# Mutating a nanobody against the UPF0122 protein IAB14_05040

The target was the UPF0122 protein IAB14_05040 from Eubacteriales.

Target sequence: MEREKDIRIGILNDYYGSMLTDYQREMVRLYYDRDLSLAEIAEQYGVSRQAVREVLVRSRQKLLEWEDRLHLLAKLASVADKIEALIDRTDDPVLTTALQAILAEVKDI

Starting nanobody, numbered sequentially along the chain: QVQLQESGGGLVQAGGSLRLSCAVSGITLSGTYMYWYRQAPGKQRELVAIILSVIIKRYADSAKGRFTISRDNTKNTVYLQMDNLKPEDTAVYYCNARKGSADYWGQGTQVTVSS

The predicted pose of the binder on its target:
Amino acid sequence: MEREKDIRIGILNDYYGSMLTDYQREMVRLYYDRDLSLAEIAEQYGVSRQAVREVLVRSRQKLLEWEDRLHLLAKLASVADKIEALIDRTDDPVLTTALQAILAEVKDI
Amino acid sequence: QVQLQESGGGLVQAGGSLRLSCAVSGITLSGTYMYWYRQAPGKQRELVAIILSVIIKRYADSAKGRFTISRDNTKNTVYLQMDNLKPEDTAVYYCNARKGSADYWGQGTQVTVSS
């Protein structure tokens, strides 16, 4: 029985995954987003389960360390929350449209 | 001290909708990862959704397109809107938060979907 996966890693991979190799990024996606087992990933790549585990452990550590140092997700979440609060405080449809456009740009980062 | 209290569960016919709430005290939701999990009888607990912000959310494949996670930071409350419910969605639904090395869990709310 596999232990519960920390799905935050899949979210971090969406934002920081371009700093990993393509191989690392895809293994993280398969394991955390597609919920494949180590054995299933190992079979797909023709490598040992231990090799897959080592890639995932190293990749997870990098993703967590980058967020701990850079706070990209924390900062984006904070900005998004503030924009949402402004949208809630205004009745002006022109201002609301502009704020929603800014929020969409924050989401695309 | 952190407390999580779920509500909004109940009995609903297939195709129906329910909205679950998780009232949170002892931590603020802003900047905090909040989770919904569910556990059906005889099965392992599984993730349903996670939210960090209005723009940073993730759903399990089984929930995509039918469930929506949201929150209200002024009420310190997280929501799960569940639409087009199926008998397979029958489970106890749990709200979860992490602080440091500790996980905080609510007591759960039962959702039962009849065919």
């Amino acid at each position: 029985m596999e232990r519960e996966k920390d799905i935050r890693i899949g979210i971090l991979n969406d934002y920081y995954g371009s700093m990993l190799t393509d191989y690392q990024r895809e293994m993280v996606r398969l394991y955390y987003d597609r919920d494949l087992s180590l054995a299933e990933i190992a079979e797909q790549y023709g490598v040992s389960r231990q090799a897959v585990r080592e890639v995932l452990v190293r990749s997870r550590q990098k993703l967590l360390e980058w967020e701990d140092r850079l706070h990209l997700l924390a900062k984006l979440a904070s900005v998004a929350d503030k924009i949402e609060a402004l949208i809630d405080r205004t009745d002006d449809p022109v201002l609301t449209t502009a704020l929603q456009a800014i929020l969409a740009e924050v989401k695309d980062i | 001290q952190v407390q999580l209290q779920e509500s909004g569960g109940g009995l609903v016919q297939a195709g129906g909708s329910l909205r679950l709430s998780c009232a949170v005290s002892g931590i603020t939701l802003s900047g905090t990862y909040m989770y919904w999990y569910r556990q059906a009888p005889g099965k392992q607990r599984e993730l349903v959704a996670i939210i960090l912000s209005v723009i940073i959310k993730r759903y399990a494949d089984s929930a995509k397109g039918r469930f929506t996670i949201s929150r209200d930071n002024t009420k310190n409350t997280v929501y799960l809107q569940m639409d087009n419910l199926k008998p397979e969605d029958t489970a106890v639904y749990y709200c979860n938060a992490r602080k440091g090395s500790a996980d905080y869990w609510g007591q759960g709310t039962q959702v039962t979907v009849s065919s």

All structures and binding outcomes here were computed rather than measured.

## Y33E+I55V

Against the target, Y33E+I55V made for a worse predicted binder. In CDR1, E33 replaced tyrosine's packing against target R8 with a salt bridge. In CDR2, the shorter V55 kept target L103 and K107 but lost A80 and V106. The new charge pair may not have repaid the lost packing, although neither mutation was tested alone.

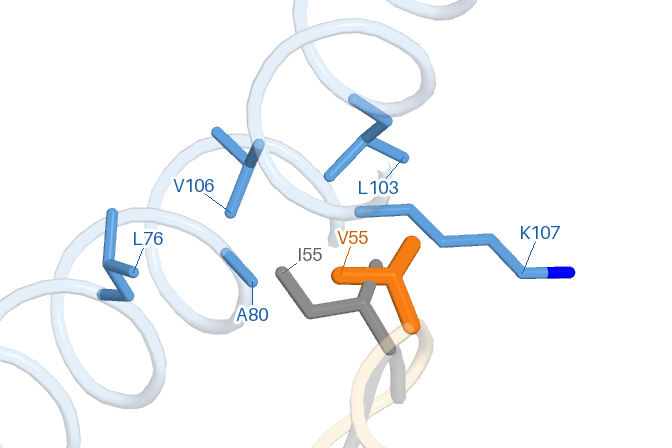
I55V beside target L76, A80, L103, V106 and K107, with the old side chain gray, the new one orange and target residues blue. Dashes in these pictures mark polar contacts in a single prediction; the description keeps to bonds found in a majority of the models.

## I55Y+I56V

With I55Y+I56V installed, the binder was predicted to be far inferior. In the parent sequence, I55 lay against target A80, L103, V106 and K107, and I56 against target I11 and Y15. The variant could not be placed reliably, leaving no new contacts to interpret.

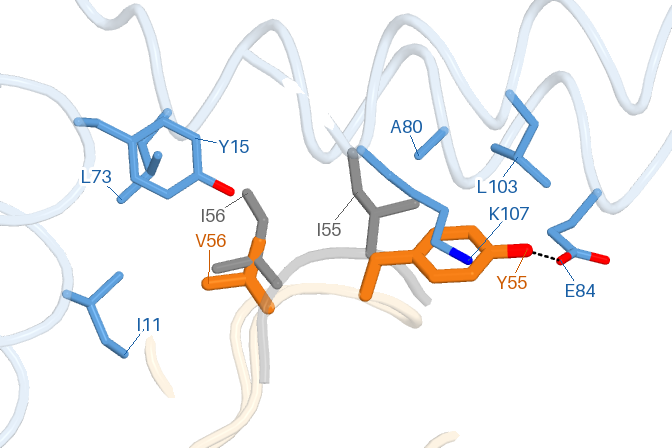
I55Y+I56V near target I11, Y15, A80, L103 and K107.

## L52A

Introducing L52A lowered the binder's predicted affinity. Leucine had packed against target L73 and A77, whereas alanine made no lasting contact. Binder I55 also lost target L103 and V106 while gaining L76, suggesting that bulk at position 52 helped seat the rest of CDR2.

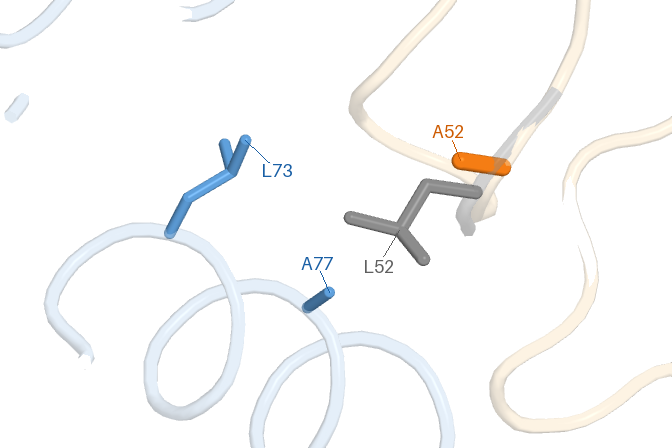
L52A beside target L73 and A77.

## Y33R+L52F

Y33R+L52F made for a much worse predicted binder. Y33 had contacted target R8, and L52 target L73 and A77, but no dependable complex emerged for the variant. Repulsion between the new arginine and target R8 was one possible cause.

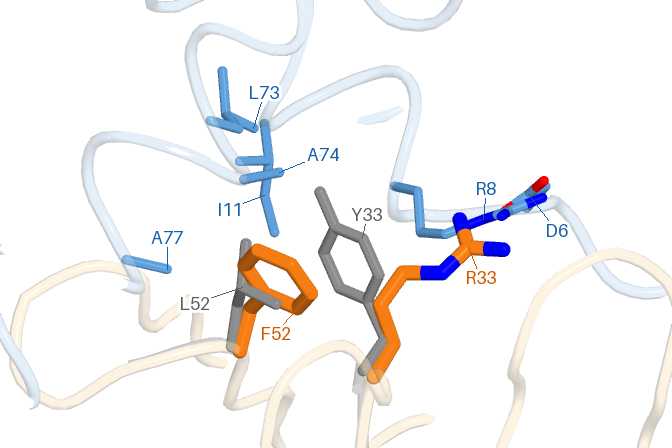
Y33R+L52F laid onto the earlier design's pose, near target R8, I11, L73 and A77.

## I50Y

With I50Y installed, the binder proved far inferior in the predictions. This CDR2 isoleucine had rested on target I7 and I11. The variant had no trustworthy placement, so a poor fit of the larger ring against these aliphatic residues remained an inference.

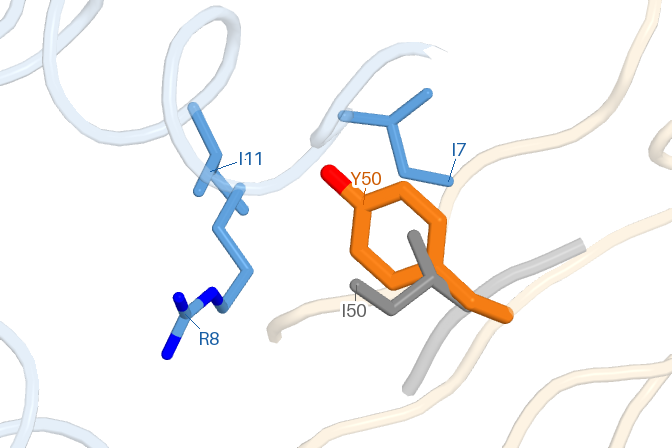
I50Y beside target I7, R8 and I11.

## R58K

Introducing R58K raised the predicted affinity. Like arginine, the CDR2 lysine formed salt bridges with target D14 and D33, hydrogen-bonded to the G10 backbone and touched I11. Its other packing contact shifted from target G10 to D33. The compact ammonium group may have suited this acidic site better than a broad guanidinium. R58K entered the parent sequence.

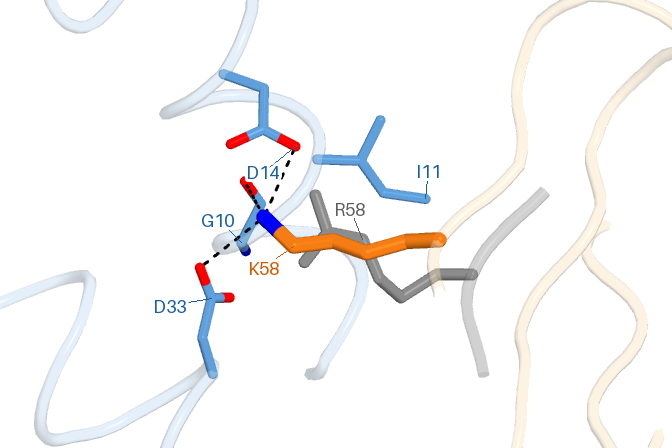
R58K among target G10, I11, D14 and D33.

## L52Y+R98Q

Against the target, L52Y+R98Q made for a better predicted binder. Y52 kept target L73 and A77 and added A74. In CDR3, R98 had only grazed target E4, K5 and D6, whereas Q98 hydrogen-bonded to target R3. Binder Y35 and N96 also engaged R3, and framework R45 reached target M1.

The ring may have covered more of the helix, and removing a positive charge may have let target R3 approach, but their contributions could not be separated. Both mutations joined R58K in the parent sequence.

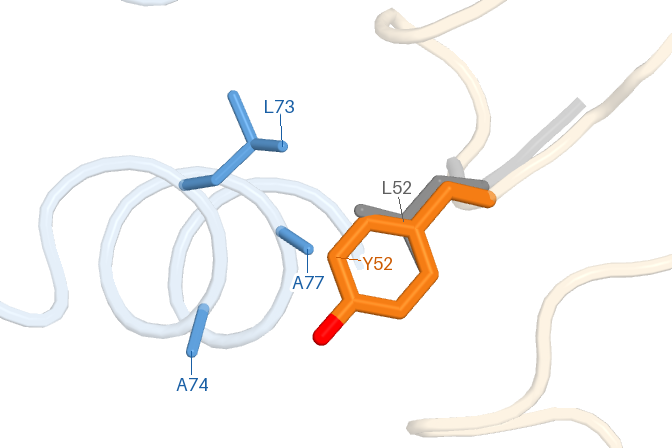
L52Y beside target L73, A74 and A77.

## I50Y with L52Y+R58K+R98Q present

With I50Y installed in the new parent sequence, the binder was predicted to be inferior. Tyrosine retained the contacts with target I7 and I11, but binder I56 and K58 both lost target I11. The ring probably crowded its neighbors, outweighing new packing by binder Y35 and Q98.

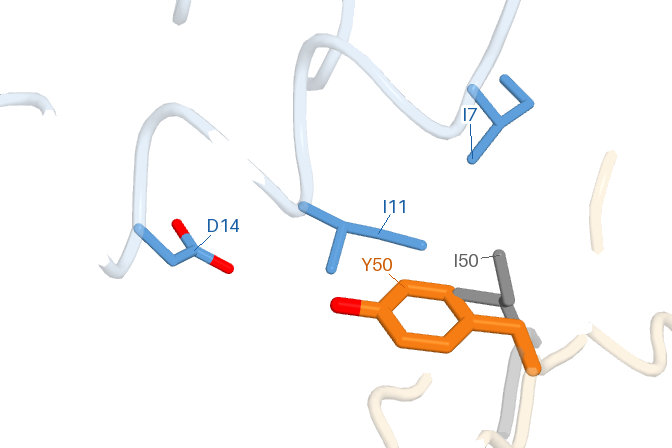
I50Y beside target I7, I11 and D14.

## Y52H+I55T

Introducing Y52H+I55T sharply lowered the predicted affinity. Y52 had covered target L73, A74 and A77, and I55 the patch around target L103 and V106. Smaller, more polar side chains plausibly suited these surfaces poorly, though the modelled complex was too uncertain to show how.

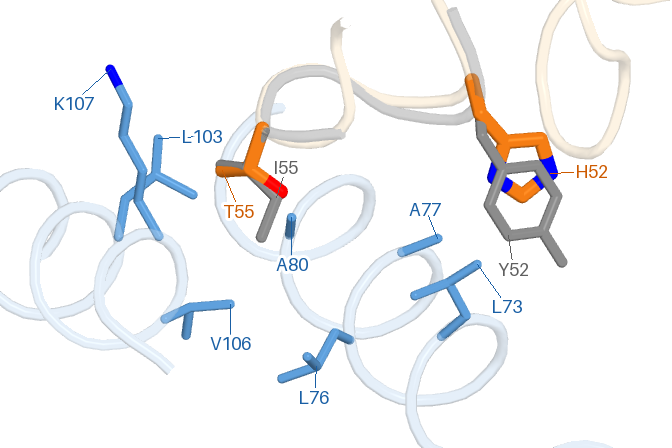
Y52H+I55T near target L73, A77, A80, L103 and V106.

## Y33F+Q98K

Y33F+Q98K made for a worse predicted binder. F33 kept tyrosine's contacts with target R8 and I11 and added L73. K98 lost glutamine's hydrogen bond to target R3, and binder Y35, N96 and D103 lost that arginine too. The restored positive charge may have pushed it away.

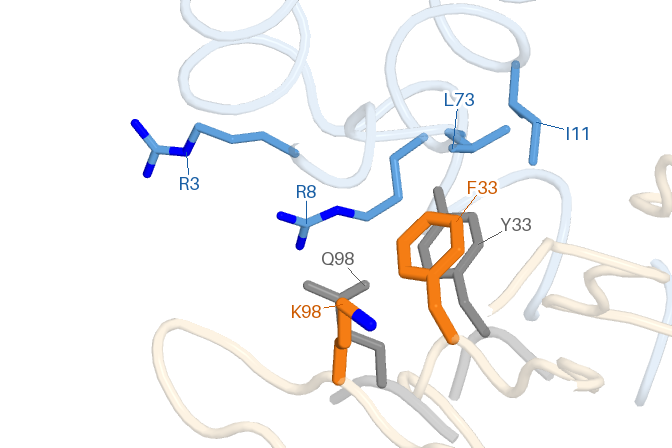
Y33F+Q98K near target R3, R8, I11 and L73.

## Y52F+I55Q

With Y52F+I55Q installed, the binder was expected to be far inferior. F52 touched the same residues as tyrosine, while Q55 lost target V106 and brought an amide to a largely nonpolar patch. Farther away, binder Y35 and Q98 lost target R3, and binder R45 lost target M1. Either the amide or the missing hydroxyl could have contributed.

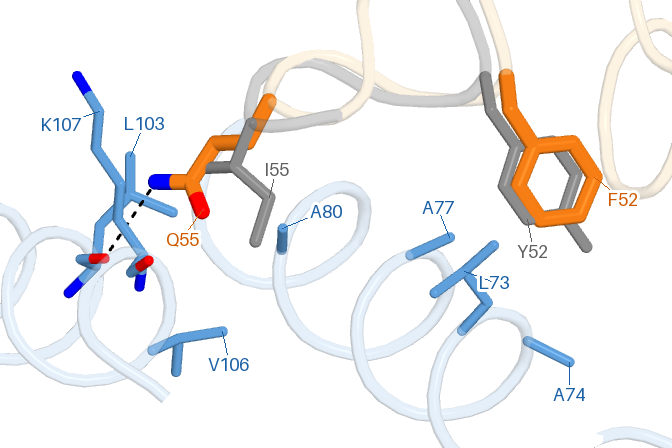
Y52F+I55Q near target L73, A74, A77, L103 and V106.

## V54L+G100R

Introducing V54L+G100R greatly lowered the computed affinity. In CDR2, L54 kept target E84 and L103 but lost A80. Position 100 in CDR3 made no stable contact as either glycine or arginine. These modest contact changes did not explain so large a decline.

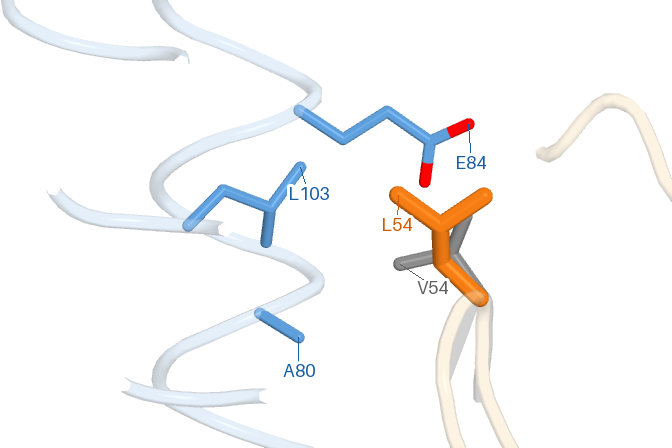
V54L beside target A80, E84 and L103.

## I50L

Against the target, I50L left predicted binding essentially unchanged. Leucine packed against target I7 and I11 as isoleucine had, suggesting that this site tolerated an aliphatic side chain of equal size better than tyrosine. The parent sequence kept I50.

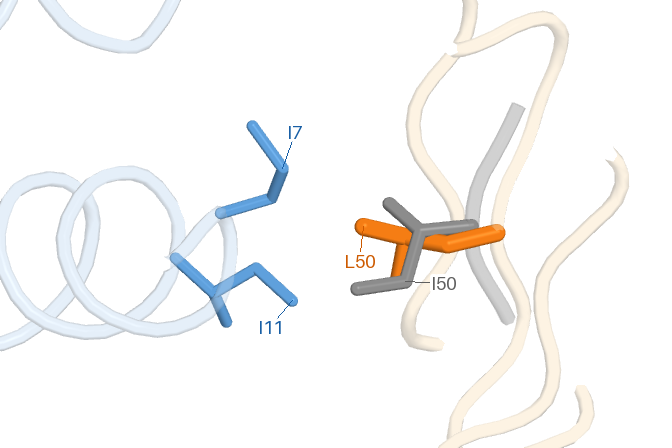
I50L beside target I7 and I11.

## Y33D+Y52L

With Y33D+Y52L installed, the modelled binder proved far inferior. D33 exchanged packing against target R8 and I11 for a salt bridge to R8. L52 touched target I11 instead of L73, A74 and A77, and several contacts with target M1 and R3 disappeared. As with E33, a charge pair apparently failed to offset lost packing.

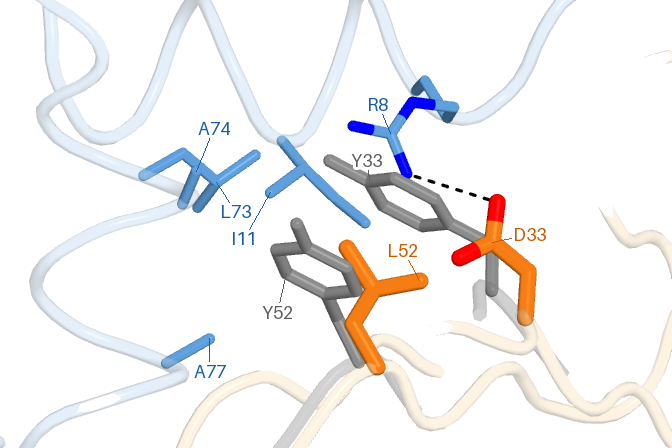
Y33D+Y52L near target R8, I11, L73, A74 and A77.

## S53H+I56V

Introducing S53H+I56V steeply lowered the predicted affinity. H53 kept serine's contact with target A77 and added a hydrogen bond to D81. However, V56 retained only target I11, losing Y15, L73 and A77, and binder I55 lost target L103 and V106. The hydrophobic losses probably outweighed the polar gain.

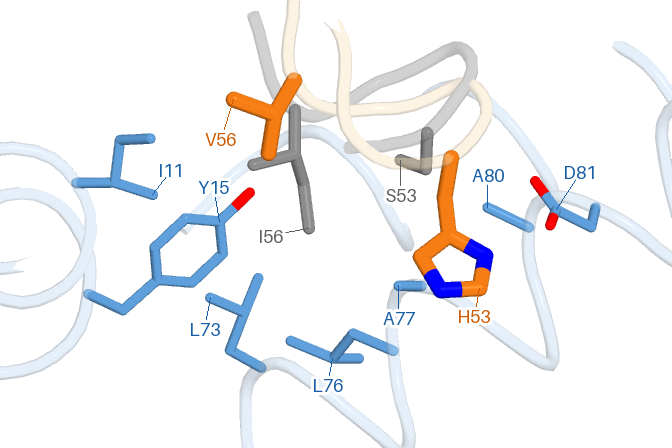
S53H+I56V near target I11, Y15, L73, A77 and D81.

## S53I+I55Y

S53I+I55Y made for a worse predicted binder. I53 touched target A77 just as serine had, while Y55 lost target L103. Binder V54 also lost target A80, and binder I56 lost target L73 and A77, suggesting that the added bulk shifted CDR2.

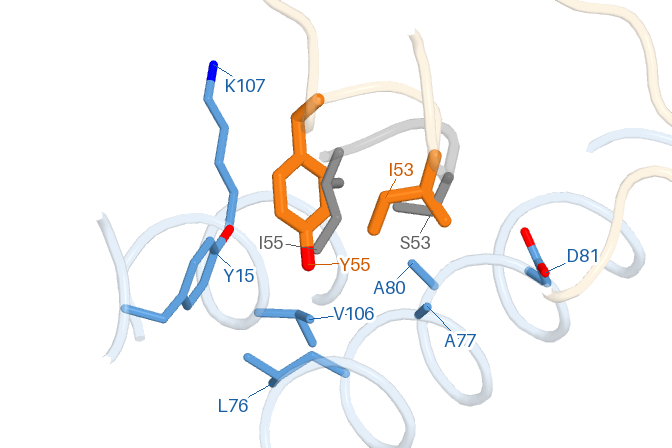
S53I+I55Y near target A77, A80, V106 and K107.

## The final design: L52Y+R58K+R98Q

The best design carried L52Y+R58K+R98Q and was predicted to bind far better than the starting nanobody.

Final sequence: QVQLQESGGGLVQAGGSLRLSCAVSGITLSGTYMYWYRQAPGKQRELVAIIYSVIIKKYADSAKGRFTISRDNTKNTVYLQMDNLKPEDTAVYYCNAQKGSADYWGQGTQVTVSS

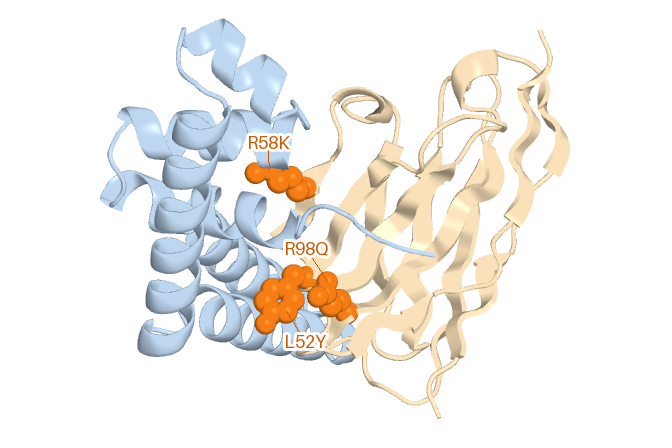
The final complex, with the target pale blue, the binder pale orange and the L52Y+R58K+R98Q side chains as orange spheres.

## What the predictions favored

The predictions favored a closely fitted hydrophobic CDR2 against the target's helices. Binder position 50 took isoleucine or leucine against target I7 and I11, and position 52 needed more bulk than alanine, with tyrosine covering target L73, A74 and A77 in the best design. Binder V54 and I55 met the patch around target A80 and L103, while I56 spanned target I11, Y15, L73 and A77. Every variant altering these three binder residues fared worse, though each carried two mutations.

Around this core, the favored design placed lysine at 58 beside target D14 and D33, tyrosine at 33 against target R8, and neutral glutamine at 98, which joined binder Y35, Y37, N96 and D103 around target R3. Binder S30 and R71 held target D81 and were never varied.

The predictions argued directly against tyrosine at 50 and alanine at 52. Less certainly, paired mutations warned against charge at 33, positive charge at 98, polar or resized side chains at 55, and shortening I56.